The site on this target, a nuclear transport factor 2 family protein from Streptomycetaceae, poses a problem of mixed chemistry. Its strands display phenylalanines and tyrosines among acidic and basic side chains, so a binder must cover aromatic rings while accommodating the charges beside them. All structures here are computed, as is every verdict on whether a substitution strengthens, weakens or preserves binding; nothing is measured.

Target sequence: MTETSKDSTGTSKDLEGRRRTVENFWQGVDTHDWELVASTLADDFVRVGMRDNAEDTCEGKEAYVRFVSTVTGRMAQHELRSRFTFLSEDGRYAFNEAVESIRPTPTDDLLVMRFANYLELNDEGLIVRLDIFWKTPPYMPPDWITVDATLEREPRGD

Starting design, a 79-residue minibinder: MSRRYYDDDRYRYVIIVYRDKRGRQRTRLEIRDPDDDVDIDDLFNDPEYGGGVRLVIVVDVDEDDEDRPSMRFYKAKKK

A model of the two together, with the target as the first chain:
Amino acid sequence: MTETSKDSTGTSKDLEGRRRTVENFWQGVDTHDWELVASTLADDFVRVGMRDNAEDTCEGKEAYVRFVSTVTGRMAQHELRSRFTFLSEDGRYAFNEAVESIRPTPTDDLLVMRFANYLELNDEGLIVRLDIFWKTPPYMPPDWITVDATLEREPRGD
Amino acid sequence: MSRRYYDDDRYRYVIIVYRDKRGRQRTRLEIRDPDDDVDIDDLFNDPEYGGGVRLVIVVDVDEDDEDRPSMRFYKAKKK
Repeated sequence: MTETSKDSTGTSKDLEGRRRTVENFWQGVDTHDWELVASTLADDFVRVGMRDNAEDTCEGKEAYVRFVSTVTGRMAQHELRSRFTFLSEDGRYAFNEAVESIRPTPTDDLLVMRFANYLELNDEGLIVRLDIFWKTPPYMPPDWITVDATLEREPRGD
Repeated sequence: MSRRYYDDDRYRYVIIVYRDKRGRQRTRLEIRDPDDDVDIDDLFNDPEYGGGVRLVIVVDVDEDDEDRPSMRFYKAKKK
């Protein structure tokens, strides 16, 4: 089956719609629109942070929304802008680059961080996985931003 | 101290998606000079990953042409 020969009337996986879903996710994080964020995520969504371990992994949509709303809500200033989103031809994989600007307290300098993101989407076009990589030094988030620290979870091991 | 961390104007991401020895999916990012070749076969055969590489994504970014990134996907051969 050729890639587009028979899907002119309704591509079963609309790549533009999937790209918009990824962009809506980041828009929701930027504007603190947690209903919008949740609408883009599969129930079994998993976010794996830079540490790539249990301490910085959020399993489940509800846990993720609680994590991201809590950590960004602590900041005196938080903004995020998606730079570009590219999907694989089958719509299952995406790459995204974003810029996040944070000011932890009112007297702190603004930190401008660029980061790369690997995403997977399910058959329904919802985001099921996000792996985040900071592109700018120190390349590793401070402890207070980790999922365990933010949600005050007990450490569960290596 | 207003110095920002800066990026080169042109860079290449190499994203390696693999399964570790416990069967868990892991993802690794490398940022390379865009002139450095990526040997896809070497990545899939790299003993560090024990044959567990499932997907390699190569993304080329040029800040002067930021509206036109290029991306290539390389999937593991099906067993």

The binder meets the site with four strands. Its Tyr13, Ile15 and Val59 lie against target Phe95, while Val17, Thr27 and Leu29 cover the patch formed by target Tyr118 and Phe133. Each mutant is made from the best design so far, called the parent.

## Mutant 1

If tyrosine 13 goes to histidine, threonine 27 to isoleucine and proline 69 to glutamate, binding is predicted to be poorer. On the first strand, His13 keeps the hydrogen bond to target Glu97 but no longer reaches target Ala116. Ile27 gives up a hydrogen bond to target Asp131, and Glu69 gains a salt bridge to target Arg83. The smaller ring may be the cost, although no substitution is isolated.

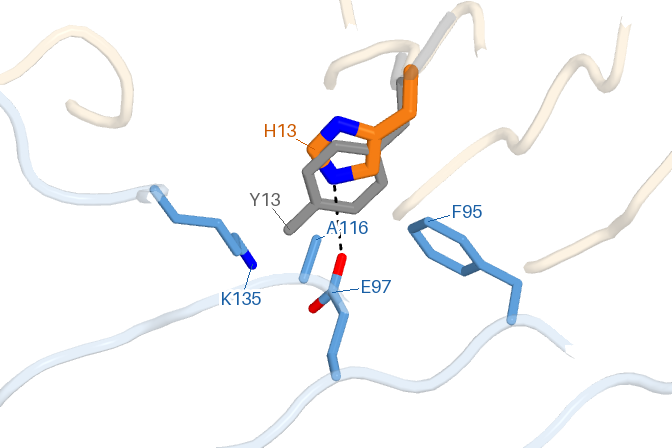
Tyrosine 13 to histidine beside target Phe95, Glu97, Ala116 and Lys135, with the old side chain gray, the new one orange and target residues blue. Dashes in these pictures mark polar contacts in a single prediction; only those that persist from model to model count as bonds in the text.

## Mutant 2

With valine 17 to leucine, leucine 29 to isoleucine and glutamate 63 to glutamine, predicted affinity is severely compromised. Leu17 and Ile29 retain their aromatic partners, but neutral Gln63 loses the loop's salt bridges to target Arg83 and Arg114. Binder Ile15 and Leu55 also leave target Tyr118, suggesting that the reshaped aliphatic side chains disturb nearby packing.

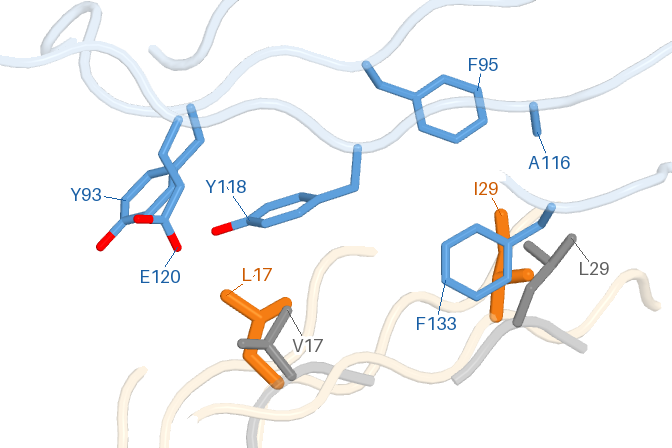
Leucine 29 to isoleucine and valine 17 to leucine, with target Phe95, Tyr118 and Phe133.

## Mutant 3

Binding-wise, the mutant combining arginine 28 to glutamate, isoleucine 31 to glutamate and glutamate 63 to tyrosine is predicted to be essentially unchanged. The binder shifts, Glu31 lets go of target Lys135, and Tyr63 rests against target Arg83 and hydrogen-bonds to it. The Glu63 salt bridges therefore appear replaceable. The starting design remains the parent.

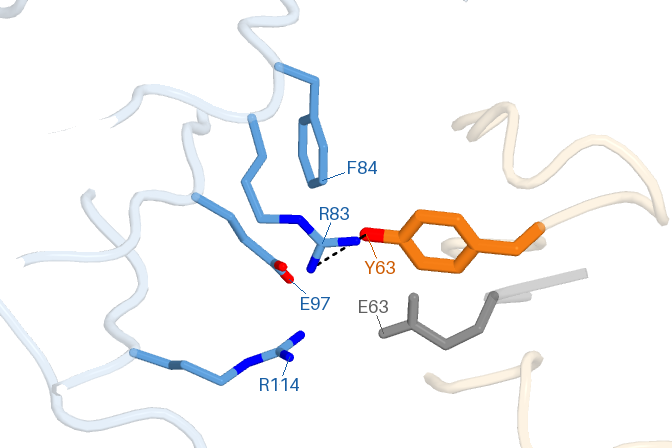
Glutamate 63 to tyrosine near target Arg83, Phe84, Glu97 and Arg114.

## Mutant 4

Judged against the parent, arginine 26 to histidine, threonine 27 to valine and proline 69 to valine together confer improved predicted binding. His26 trades a salt bridge with target Asp52 for a hydrogen bond. Val27 keeps threonine's branched shape without the hydroxyl, which may suit target Tyr118 and Phe133 despite the lost hydrogen bond to target Asp131. In the loop, Val69 touches target Phe86 as well as Phe84. All three substitutions are carried forward.

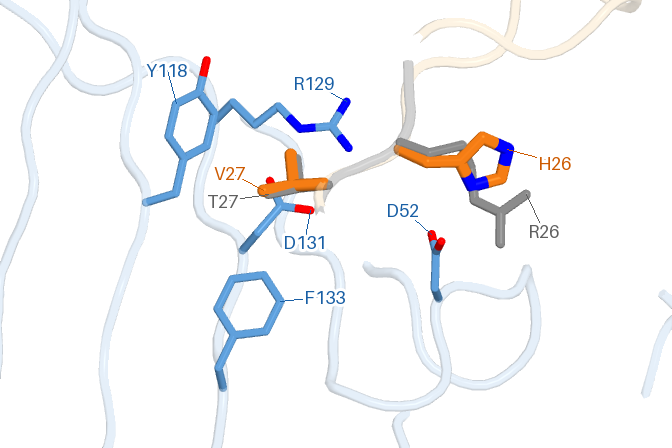
Threonine 27 to valine and arginine 26 to histidine, with target Asp52, Tyr118, Asp131 and Phe133.

## Mutant 5

The modelled affinity conferred by tyrosine 11 to lysine, leucine 29 to tyrosine and valine 69 to glycine trails the parent's by a wide margin. Lys11 loses hydrogen bonds to target Glu97, Arg114 and Lys135, and Gly69 has no side chain to cover target Phe84 and Phe86. Tyr29 adds hydrogen bonds to the target backbone at Trp134 and Lys135, but these do not rescue the combination.

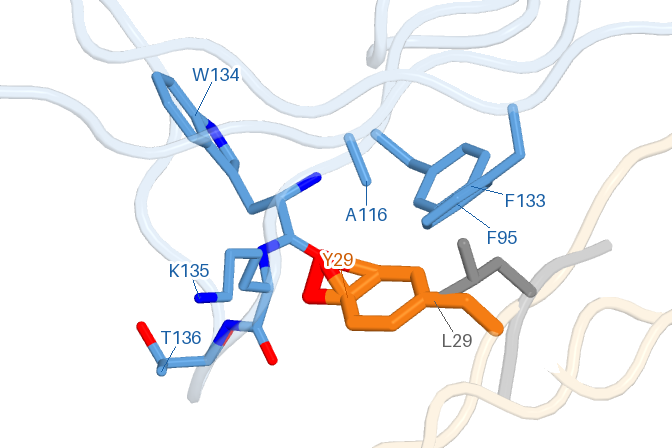
Leucine 29 to tyrosine beside target Phe133, Trp134 and Lys135.

## Mutant 6

Introduced together, tyrosine 13 to leucine, glutamate 63 to aspartate and aspartate 67 to alanine are a predicted setback for binding. Tyr13 spans target Phe95, Glu97, Ala116 and Lys135, hydrogen-bonding to both charged residues, whereas leucine retains only Phe95. The shorter Asp63 loses its salt bridges, and Ala67 merely grazes target Arg83. Hydrophobicity alone seems insufficient at position 13.

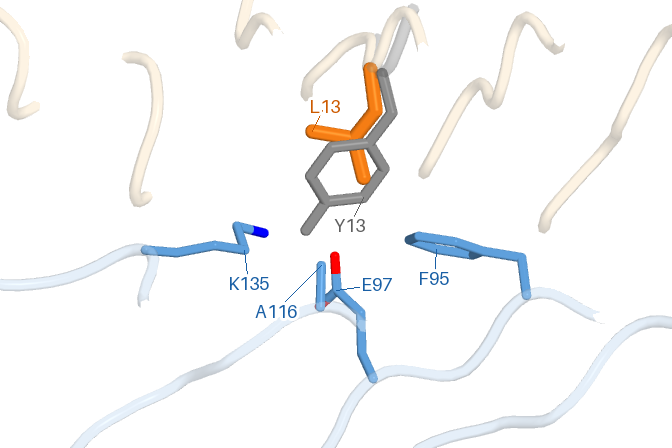
Tyrosine 13 to leucine, with target Phe95, Glu97, Ala116 and Lys135.

## Mutant 7

If methionine 1 goes to glycine, glutamine 25 to threonine and arginine 28 to histidine, binding is expected to be comparable. Binder positions 1 and 28 have little contact to lose. Thr25 drops the hydrogen bond to target Glu120 but preserves the packing and backbone hydrogen bond with target Arg129, which may matter more. The parent is retained.

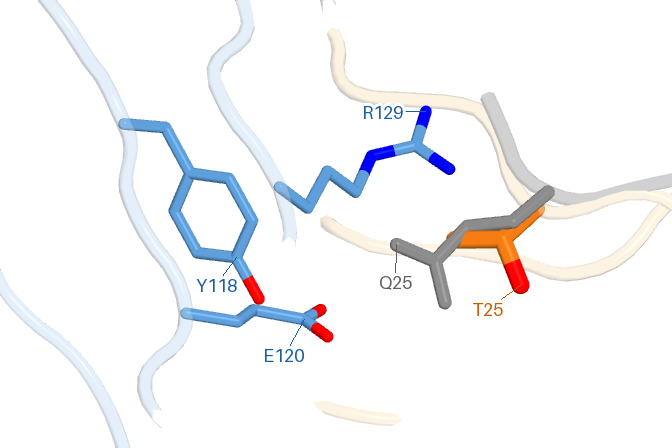
Glutamine 25 to threonine near target Tyr118, Glu120 and Arg129.

## Mutant 8

For tyrosine 13 to isoleucine, isoleucine 31 to valine and leucine 55 to lysine, computed affinity is compromised. Ile13, like leucine before it, touches only target Phe95, and Val31 loses a marginal contact with target Lys135. Lys55 still lies against target Tyr93 but brings a charge to an aromatic surface. Binder Lys75 also loses its salt bridge to target Asp90.

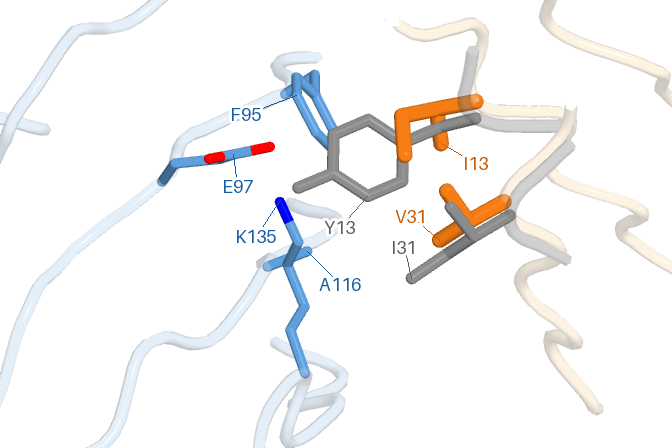
Tyrosine 13 to isoleucine and isoleucine 31 to valine, with target Phe95, Glu97 and Lys135.

## Mutant 9

In binding terms, the mutant with tyrosine 13 to lysine, isoleucine 15 to tyrosine and valine 17 to tyrosine is predicted to be greatly impaired. It cannot be placed reliably on the target, so contacts offer no explanation. Plausibly, removing one ring and adding two elsewhere on the first strand spoils the fit over target Phe95 and Tyr118.

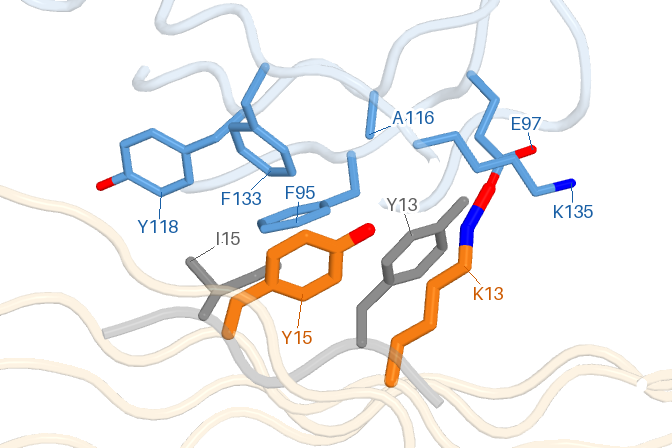
Tyrosine 13 to lysine and isoleucine 15 to tyrosine, with target Phe95, Glu97 and Tyr118.

## Mutant 10

Relative to the parent, tyrosine 11 to threonine, glutamine 25 to leucine and valine 69 to leucine confer no appreciable change in predicted binding. Leu25 holds on to target Arg129, and Leu69 covers the same rings as valine. Thr11 forfeits the tyrosine's hydrogen bonds, so their loss alone is unlikely to explain mutant 5. These substitutions are not kept.

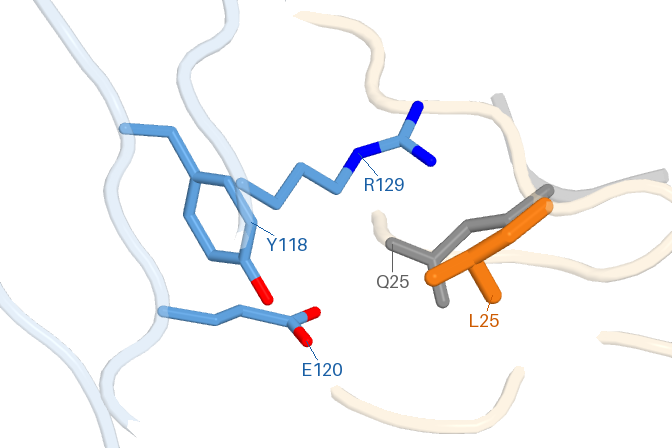
Glutamine 25 to leucine beside target Tyr118, Glu120 and Arg129.

## Mutant 11

The affinity expected from tyrosine 11 to glutamine, valine 27 to arginine and aspartate 67 to glutamine falls far below the parent's. Arg27 forms a salt bridge with target Glu120, but leaves target Phe133 and puts positive charge beside target Arg129. Binder Gln25 loses its hold on target Glu120 and Arg129. Gln11 makes only faint contacts and Gln67 no lasting ones. Since Tyr11 appears dispensable, the arginine is the likeliest cause.

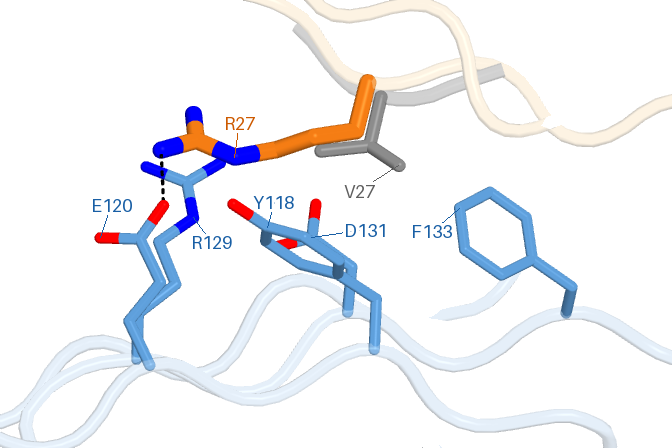
Valine 27 to arginine among target Tyr118, Glu120, Arg129, Asp131 and Phe133.

## Mutant 12

Introduced into the parent, arginine 22 to histidine, glutamine 25 to arginine and phenylalanine 73 to aspartate are neutral for predicted binding. Position 22 stays out of contact. Arg25 pairs with target Glu120 and still lies against target Arg129, though without the backbone hydrogen bond. On the fourth strand, Asp73 gives up packing on target Tyr93. Gains and losses may cancel, and the parent stands.

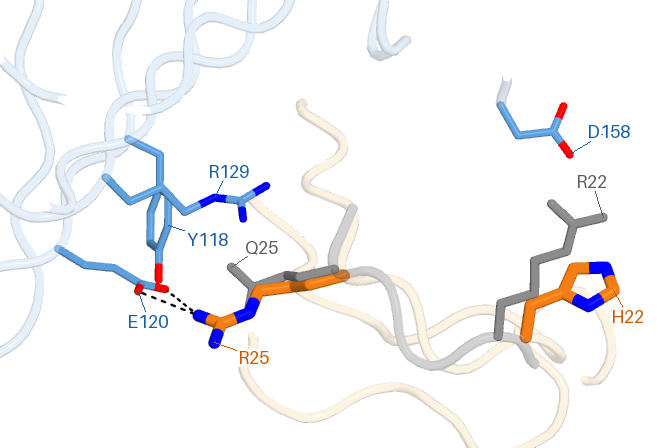
Glutamine 25 to arginine and arginine 22 to histidine, with target Glu120, Arg129 and Asp158.

## Mutant 13

If valine 59 goes to proline, aspartate 67 to isoleucine and phenylalanine 73 to tyrosine, binding is predicted to be much poorer. Ile67 reaches target Phe84 and Tyr73 hydrogen-bonds to target Asp90, but the binder shifts and its Tyr13 leaves target Ala116. Pro59 still touches target Phe95, yet proline lacks the amide hydrogen used in strand pairing and may distort the third strand.

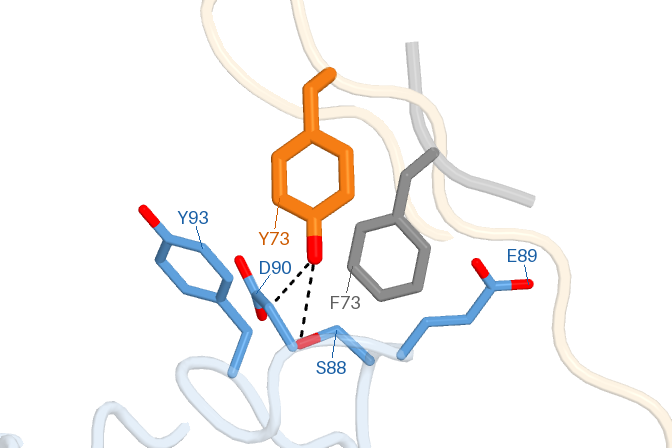
Phenylalanine 73 to tyrosine near target Ser88, Asp90 and Tyr93, with the parent overlaid on the new pose.

## Mutant 14

With glutamine 25 to phenylalanine, leucine 29 to tyrosine and lysine 75 to isoleucine, modelled affinity is heavily compromised. Phe25 loses its hydrogen bonds and only brushes target Arg129, while Ile75 abandons target Asp90 and Tyr93. Tyr29 again bonds to the backbone of target Trp134. The lost edge contacts, the bulkier ring at 29, or both could be responsible.

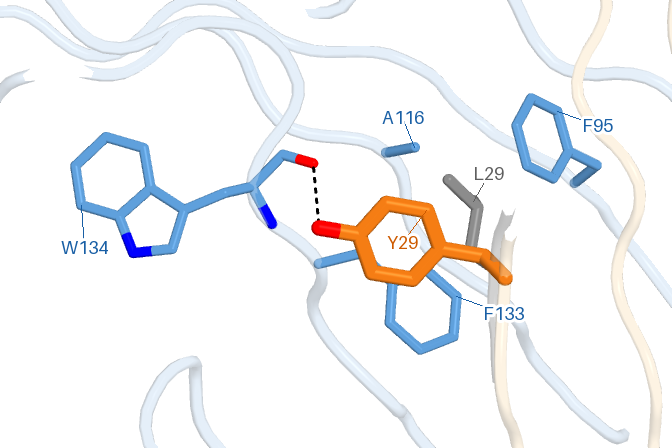
Leucine 29 to tyrosine, with target Phe95, Ala116, Phe133 and Trp134.

## Mutant 15

Binding-wise, the mutant carrying tyrosine 11 to lysine, leucine 29 to valine and glutamate 63 to tryptophan is computed to be severely impaired. Lys11 brings positive charge near target Arg114 just as Trp63 removes the salt bridge to it, a plausibly repulsive combination. Tryptophan lies instead on target Arg83, Phe84 and Glu97. Val29 still meets target Phe133, but with a shorter side chain.

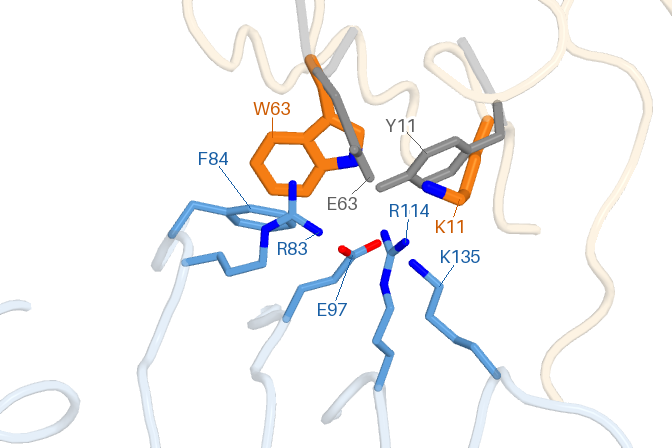
Glutamate 63 to tryptophan and tyrosine 11 to lysine, with target Arg83, Phe84, Glu97 and Arg114.

## Mutant 16

Judged against the parent, leucine 55 to histidine, valine 69 to asparagine and serine 70 to threonine confer improved predicted binding. On the third strand, His55 preserves packing against target Tyr93 and adds a hydrogen bond to target Tyr118. Asn69 keeps target Phe86 and releases Phe84, which binder Val59 now contacts; Thr70 only skims target Phe86. A polar ring suits neighbouring tyrosines, making His55 a plausible but unisolated contributor. All three substitutions are kept.

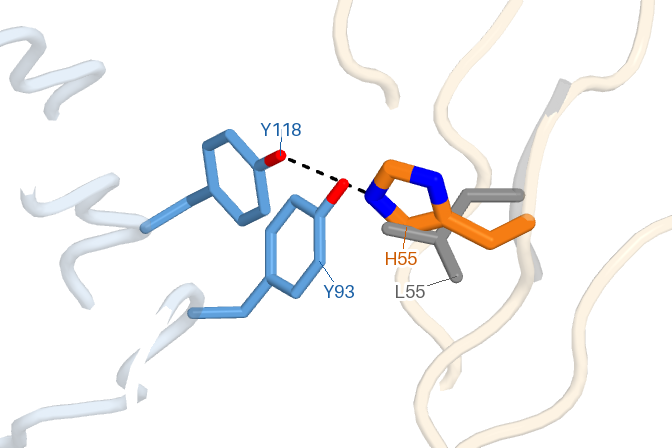
Leucine 55 to histidine beside target Tyr93 and Tyr118.

## The resulting design

Mutant 16 is the best design overall, with a confidently modelled interface and better predicted binding than the start. It carries His26, Val27, His55, Asn69 and Thr70.

Final sequence: MSRRYYDDDRYRYVIIVYRDKRGRQHVRLEIRDPDDDVDIDDLFNDPEYGGGVRHVIVVDVDEDDEDRNTMRFYKAKKK

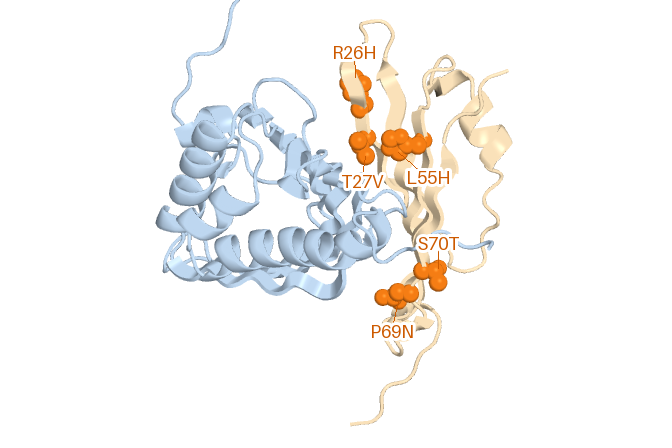
The whole final complex, with the target pale blue, the binder pale orange and side chains that differ from the start as orange spheres.

## What the target wants

The predictions favor an aliphatic binder face over the target's rings: Ile15 and Val59 on target Phe95, Val17 and Ile57 on target Tyr118, and Val27 and Leu29 on target Phe133. They favor rings that both pack and hydrogen-bond at binder Tyr13, His26 and His55. Every mutant replacing Tyr13 or Leu29 has weaker predicted binding, although always with other substitutions present, so keeping both is a well-supported inference.

The edges look more permissive. Binder position 25 accepts varied side chains that stay against target Arg129, position 63 accepts glutamate or tyrosine facing target Arg83, and position 69 accepts valine, leucine or asparagine on target Phe86. The predictions argue against lysine at binder position 11, arginine at 27, proline at 59 and added bulk at 15 and 17. An extra hydrogen bond or salt bridge looks most useful when the surrounding packing survives.